# A helical minibinder against a halobacterial tRNA deaminase

The surface covered by this binder lay on the tRNA(adenine(34)) deaminase of Halobacteria. It had a largely nonpolar helical centre, bordered by charged side chains and loops with exposed backbone.

Target sequence: MGSRFLPRAVTDETRSGSDDGTDQETHLRRALDLAREAAANGNTPFGSLLVRDGEVIAESENTTRTEEDITAHPELKLARWAARELDDGDAAATTMYTSTEPCPMCAGAIAISGLGRVVYSVDGETASELAPGDDSTLTSDLLERVGEIEVVGPELEAEGKAVHRENWNDEES

Starting binder sequence: SDDEDEDDRLEKQLDAVLYVAYLLYDYYKKHGDKKHKKKKKKRFKKVMRKFLELRDELRERRKSRR

In silico complex, binder last:
């Protein structure tokens, strides 16, 4: 096993600011990796993380099946974490990267959490078309209008759709 | 129409969002860190007011279609 605890240095002098376009894709791909990990663990394919000042501060994946808890969505767990652990200024400076547009349950939690920005890969309508029996909904407008939250998506849509197709096709076979 | 279908879907979603937001605020009020409670209460009231205003707007648009 290689040493995964020694990070490869990326020189700070070549990066200014945080959350630029290349960092966005890296973080969103991490959300997709977490979604794949959830599926590999027997859950549904959803993953999310929180980033502030270019640093990942929390990660989560769907655990609804393994915890036997239909509310155990990664976005909900992270929004609850943010509400407890971050003051309003830190939360407003934090971005959630998530594999799929949050459902209404998670959108309510996100709006209360004070998180400033959400970036998602696959919109809820597309996810509901890929998942058998799923009737997901659109929440981006709710978050923007009411939560004062910047919402960005879809992004890396082909990669995000692949995660859903891999999982839902396997479950039907 | 597509506009009417989107309004109806948004209104339904908003009811669910409001219910969950209320439950999470109640949970946080009971279990949250004391030093953050005052600001979180203020944020909750602001968010809930905006959700209720949007819901009222959507309901008025739905009524005017009949």
């Amino acid at each position: 096993m290689g040493s995964r605890f020694l990070p490869r240095a990326v020189t700070d002098e070549t990066r200014s600011g945080s959350d630029d376009g290349t960092d966005q894709e890296t973080h969103l791909r991490r959300a997709l990796d977490l979604a794949r990990e959830a599926a590999a663990n027997g859950n549904t394919p959803f993953g999310s993380l929180l980033v502030r000042d270019g640093e990942v501060i929390a990660e989560s994946e769907n655990t609804t099946r393994t915890e036997e808890d239909i509310t155990a969505h990664p976005e909900l767990k992270l929004a609850r974490w943010a509400a407890r652990e971050l003051d309003d200024g830190d939360a407003a400076a934090t971005t959630m990267y998530t594999s799929t547009e949050p459902c209404p349950m998670c959108a309510g939690a996100i709006a209360i959490s004070g998180l400033g920005r959400v970036v998602y890969s696959v919109d809820g309508e597309t996810a509901s078309e890929l998942a058998p029996g799923d009737d997901s909904t659109l929440t981006s407008d709710l978050l923007e209008r009411v939560g004062e939250i910047e919402v960005v998506g879809p992004e890396l849509e082909a990669e995000g759709k692949a995660v859903h197709r891999e999982n839902w096709n396997d479950e039907e076979s | 129409s597509d506009d009417e279908d989107e309004d109806d879907r948004l209104e339904k979603q908003l009811d669910a969002v409001l219910y969950v937001a209320y439950l999470l605020y109640d949970y946080y009020k009971k279990h949250g860190d004391k030093k953050h409670k005052k600001k979180k209460k203020k944020r909750f009231k602001k968010v809930m007011r905006k959700f209720l205003e949007l819901r009222d707007e959507l309901r008025e648009r739905r009524k005017s279609r009949r």

The binder addressed this surface with two helices. It had 66 residues, and every residue named below with a higher number belongs to the target. All structures, and all gains, losses and ties in binding, were computed rather than measured. Each step was made on the best design so far, called the reference, and compared with it.

## Step 1: Y28V

After Y28V, the binder was predicted to bind more tightly. The tyrosine on helix 1 had only grazed target A83 and R84, whereas valine settled against A83, which binder K40 no longer packed against. A compact nonpolar group probably suited the alanine's methyl better. The change was kept.

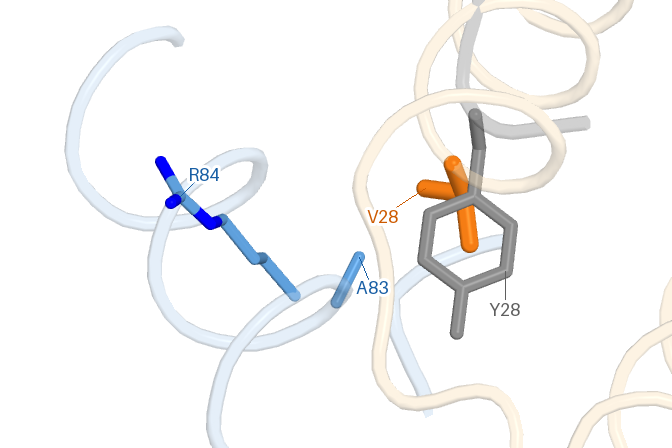
Y28V beside target A83 and R84, with the old side chain gray, the new one orange and target residues blue. The close-ups each come from a single predicted structure, whose polar contacts are dashed; the text counts only contacts that most of the models share.

## Step 2: R43Q

For this binder, R43Q was predicted to hinder binding severely. Arginine, on helix 2, had lain against G114, formed a salt bridge with D88 and hydrogen-bonded to the I112 backbone. The variant could not be placed reliably, so the importance of the lost charge was only an inference. Arginine stayed.

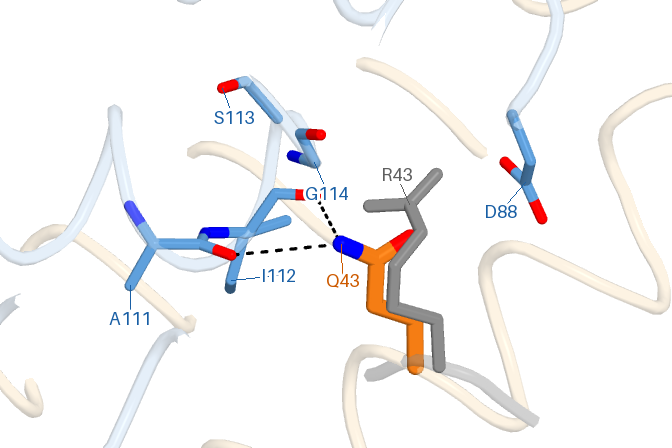
R43Q with target D88, I112 and G114.

## Step 3: E6M+Q13M

Under E6M+Q13M, modelled binding was worse. On helix 1, M6 rested on L138, which glutamate had only brushed, and M13 kept the P104 contact while adding T137. The extra packing did not explain the loss, and neither change could be blamed alone. Both were dropped.

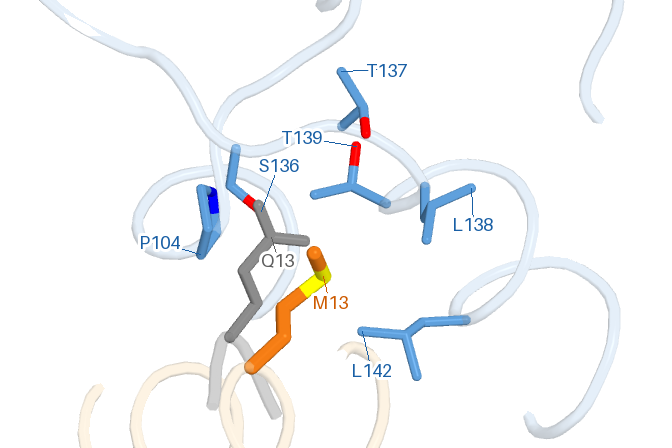
Q13M with target P104, T137 and L138.

## Step 4: K46E+L54A

Set against the reference, K46E+L54A was far inferior in predicted binding. On helix 2, K46 had paired with E148 and L54 had leaned on R145. No trustworthy complex emerged, but an acid facing E148 might have been repelled, and alanine offered less packing surface. The pair was discarded.

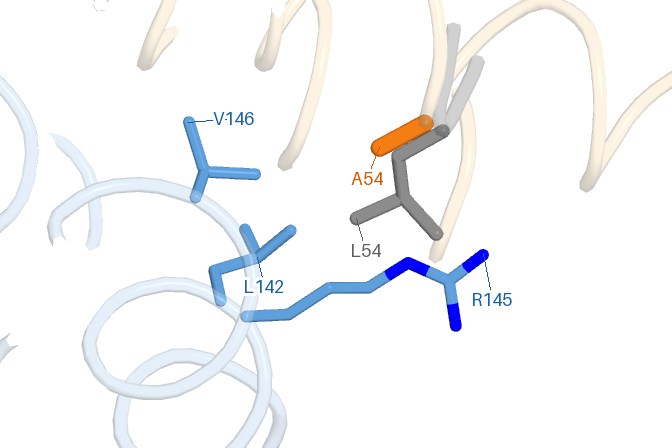
L54A with target L142, R145 and V146.

## Step 5: K39H+R43Y

With K39H+R43Y present, computed binding appeared diminished. Position 39 on helix 2 only skimmed D88 in either form. Y43 lay against I112 and G114 and hydrogen-bonded to the A111 and G147 backbones, but lacked arginine's salt bridge to D88, which binder K40 took up. Losing the charge at 43 was a plausible cause, though not an isolated one. Neither change was kept.

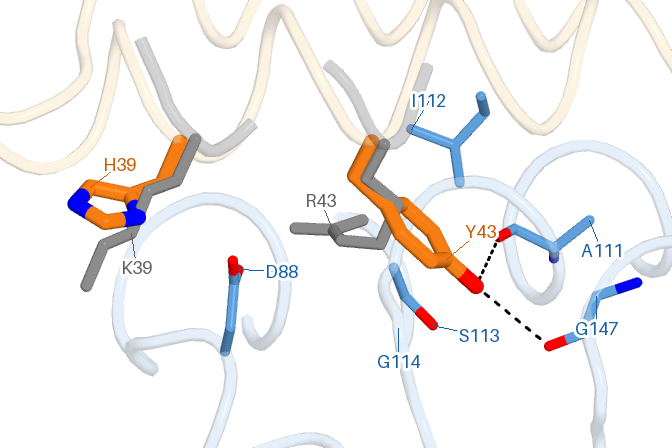
K39H+R43Y with target D88, A111, I112, G114 and G147.

## Step 6: K46Y

K46Y made no appreciable difference to predicted complex formation. Tyrosine replaced the salt bridge to E148 with a hydrogen bond and packing on the same residue, while binder R43 and K50 lost salt bridges. New contacts, including binder V17 on G108, may have compensated. Lysine remained.

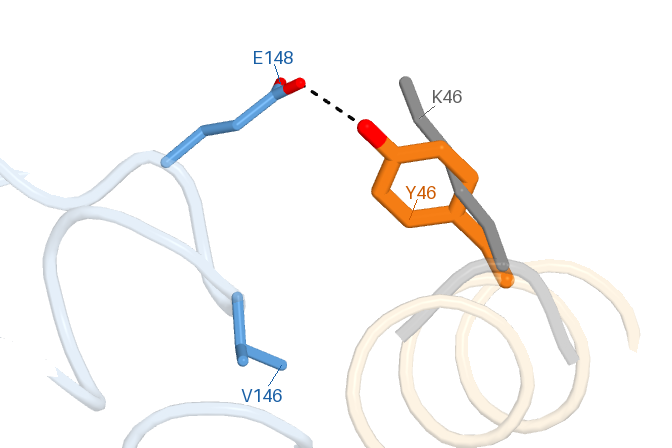
K46Y with target V146 and E148.

## Step 7: V28Q

After V28Q, the binder was expected to bind more loosely. Valine had covered A83, and the variant's placement was uncertain. A longer, polar side chain presumably matched this small nonpolar spot poorly, as tyrosine had. Valine was retained.

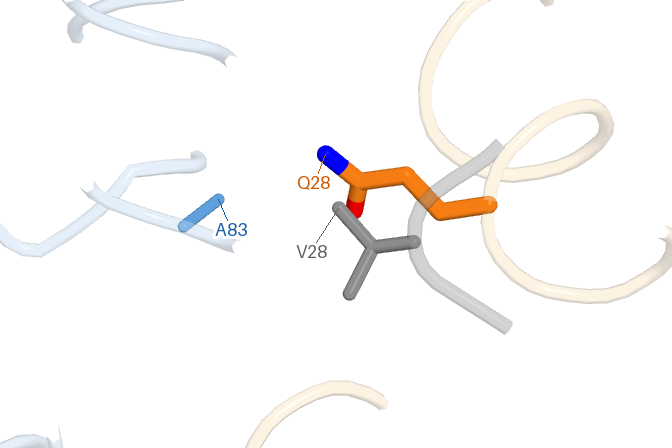
V28Q with target A83.

## Step 8: L14Q

L14Q hindered binding in the prediction. Leucine on helix 1 had rested against L142, whereas glutamine found no lasting partner, and neighbouring L10 also lost hold of L142. The amide seemed to disrupt a small hydrophobic cluster, and the change was dropped.

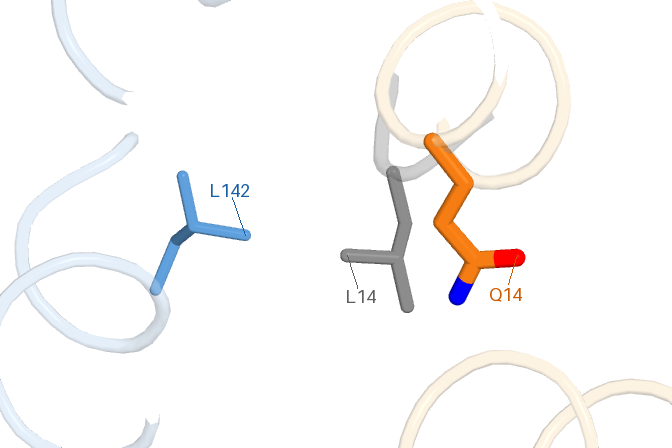
L14Q with target L142.

## Step 9: V20G

Under V20G, predicted binding was far better. Valine on helix 1 had pressed on M105, while glycine made only glancing contact with M105, G108 and A109. Nearby, however, binder L23 gained T71 and M105, and L24 gained A79, although R43 lost its bridge to D88. Removing the side chain may have let the helix sit closer, outweighing glycine's usual cost to helix stability. This design became the reference.

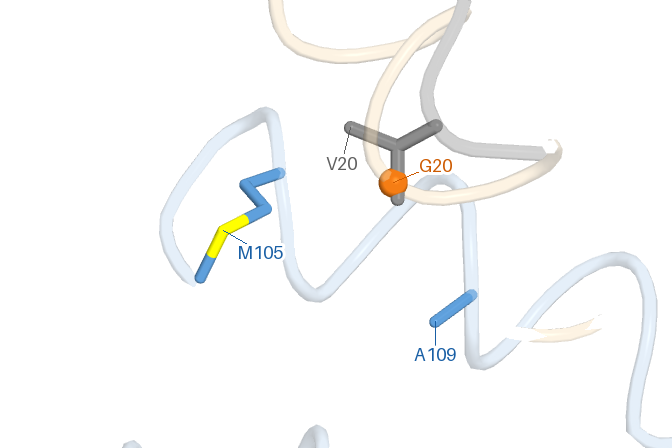
V20G with target M105 and A109.

## Step 10: L24T

Compared with that reference, L24T was superior in computed binding. Leucine on helix 1 had spread across A79, R80, A83, A109, I112 and S113, of which threonine retained R80, A109 and I112. Farther along the binder, V28 regained A83 and H31 met R84. Less bulk again seemed to help neighbouring turns settle. The change was carried forward.

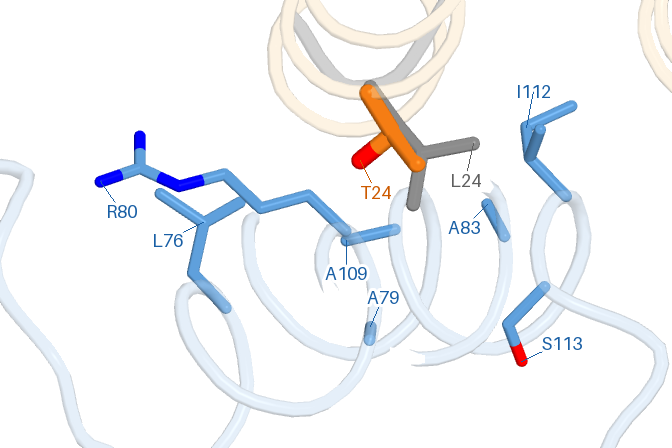
L24T with target A79, R80, A83, A109 and I112.

## Step 11: K50R+L54E

In the presence of K50R+L54E, modelled binding appeared enhanced. On helix 2, R50 preserved lysine's packing on V146 and its bridge to E148. L54 had by now been at the edge of contact with L142 and R145, but glutamate lay against the former and formed a salt bridge with the latter. Binder Q13 and L14 also engaged L138. The new charge pair was a reasonable explanation, although neither change was tested alone. Both entered the reference.

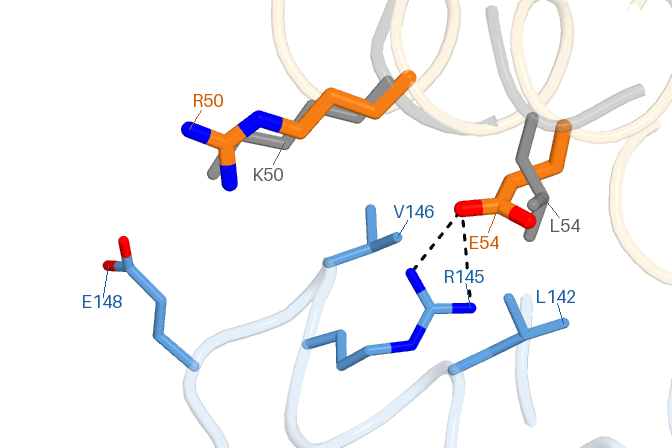
K50R+L54E with target L142, R145, V146 and E148.

## Step 12: K40F

The predicted consequence of K40F for complex formation was negligible. Lysine on helix 2 had touched A83, paired with D88 and hydrogen-bonded to the S113 backbone. Phenylalanine kept A83 and added I112, while binder R43 took over D88. Nonpolar packing apparently offset the polar losses. The reference stood.

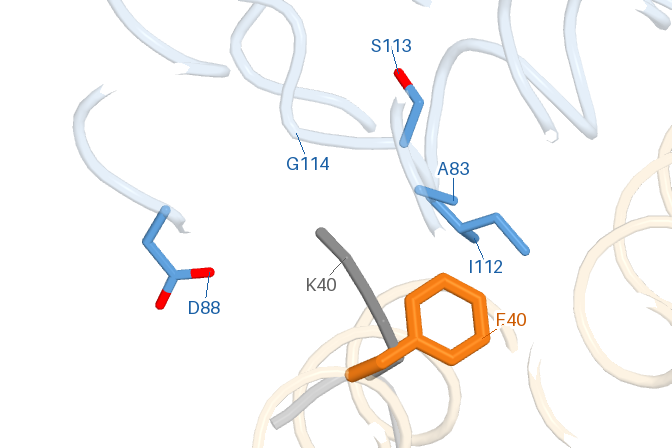
K40F with target A83, D88, I112 and S113.

## Step 13: E53R

After E53R, the binder was predicted to bind much as before. Neither side chain at this helix 2 position held a persistent contact with the target, which probably explained why charge reversal mattered little. The change was not adopted.

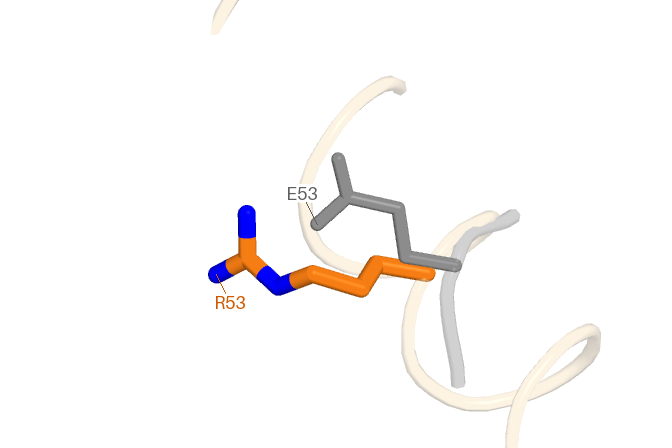
E53R, with no target residue near enough to be drawn.

## Step 14: L23D+K40F

L23D+K40F was computed to be neutral for binding. On helix 1, aspartate exchanged leucine's packing on T71 for a salt bridge with R80, and F40 again lay on A83 and I112. Since K40F alone had been neutral, the exchange at 23 also seemed roughly even. Neither was carried forward.

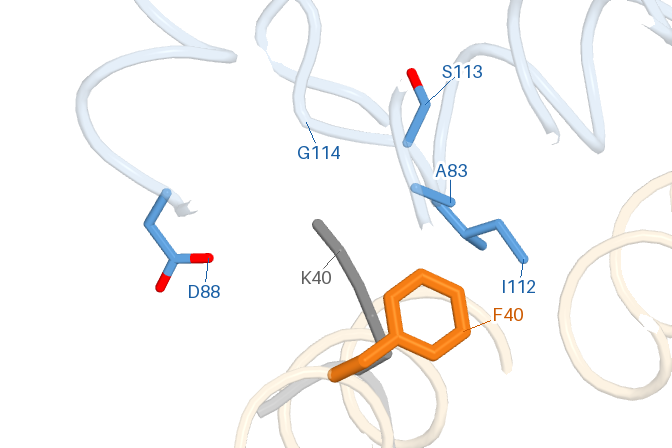
K40F with target A83, D88 and I112.

## Step 15: R43K

Under R43K, predicted binding was essentially unaffected. Arginine had hydrogen-bonded to the backbones of A111, I112 and G147, while lysine merely brushed D88, I112 and G114. Together with the glutamine and tyrosine variants, made on an earlier reference, this suggested that positive charge mattered more than those particular bonds. Arginine was left in place.

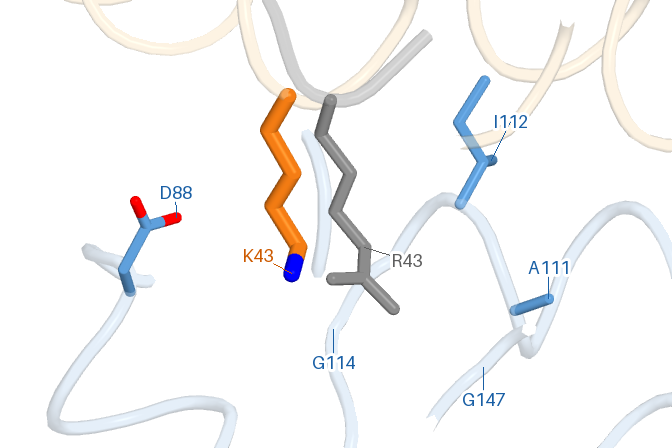
R43K with target D88, A111, I112, G114 and G147.

## Step 16: Q13N

Q13N was indistinguishable from the reference in modelled binding. Glutamine had contacted P104 and S136 and hydrogen-bonded to D135, T137 and L138. The shorter asparagine lost S136 and L138 but still reached P104 and the D135 and T137 backbones. Either amide seemed able to serve this loop, and the reference was unchanged.

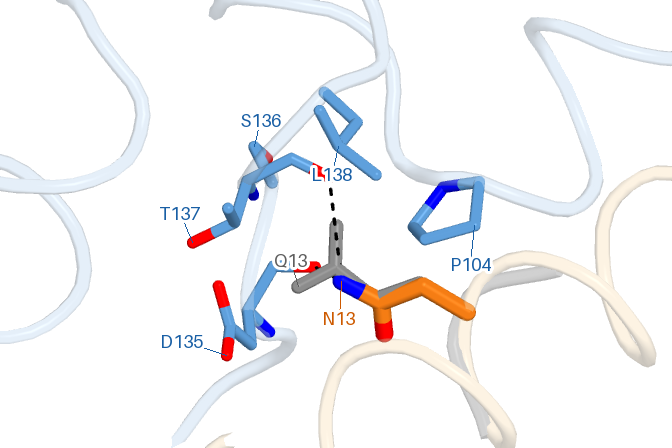
Q13N with target P104, D135, T137 and L138.

## The resulting design

The best design carried V20G+L24T+Y28V+K50R+L54E. It was predicted to bind far better than the starting binder, and its interface was modelled with confidence.

Final binder sequence: SDDEDEDDRLEKQLDAVLYGAYLTYDYVKKHGDKKHKKKKKKRFKKVMRRFLEERDELRERRKSRR

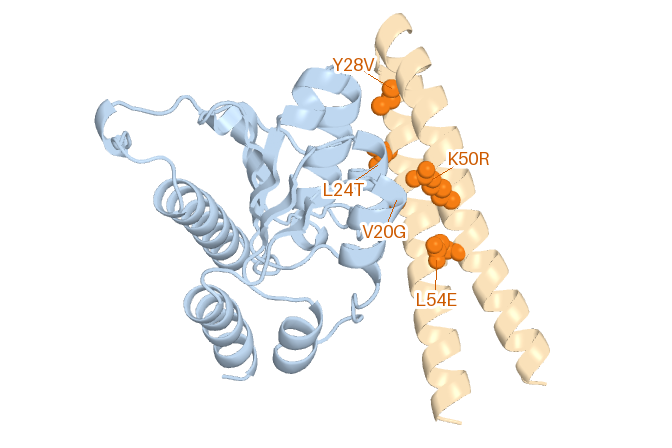
The whole final complex, with the target pale blue, the binder pale orange and side chains that differ from the start as orange spheres.

## What this target wants from a binder

The predictions favored small side chains where helix 1 crossed the target's helices: glycine at 20, threonine at 24 and valine at 28. Nonpolar packing carried much of the modelled interface, with binder L10 and L14 on L138, V17 on P104, F44 and V47 on I112, and F51 on A111, L142 and V146. Of these binder residues, only L14 was varied.

Around that centre, the predictions favored an amide at 13 for the D135–T137 loop, a positive charge at 43, and arginine at 50 together with glutamate at 54, facing E148 and R145. Position 46 accepted lysine or tyrosine as a partner for E148, and positions 23, 40 and 53 tolerated the alternatives tried.

The predictions argued against greater bulk at 20, 24 or 28, glutamine at 14 and an uncharged residue at 43. They also disfavored methionines at 6 and 13 together, and an acid at 46 combined with alanine at 54.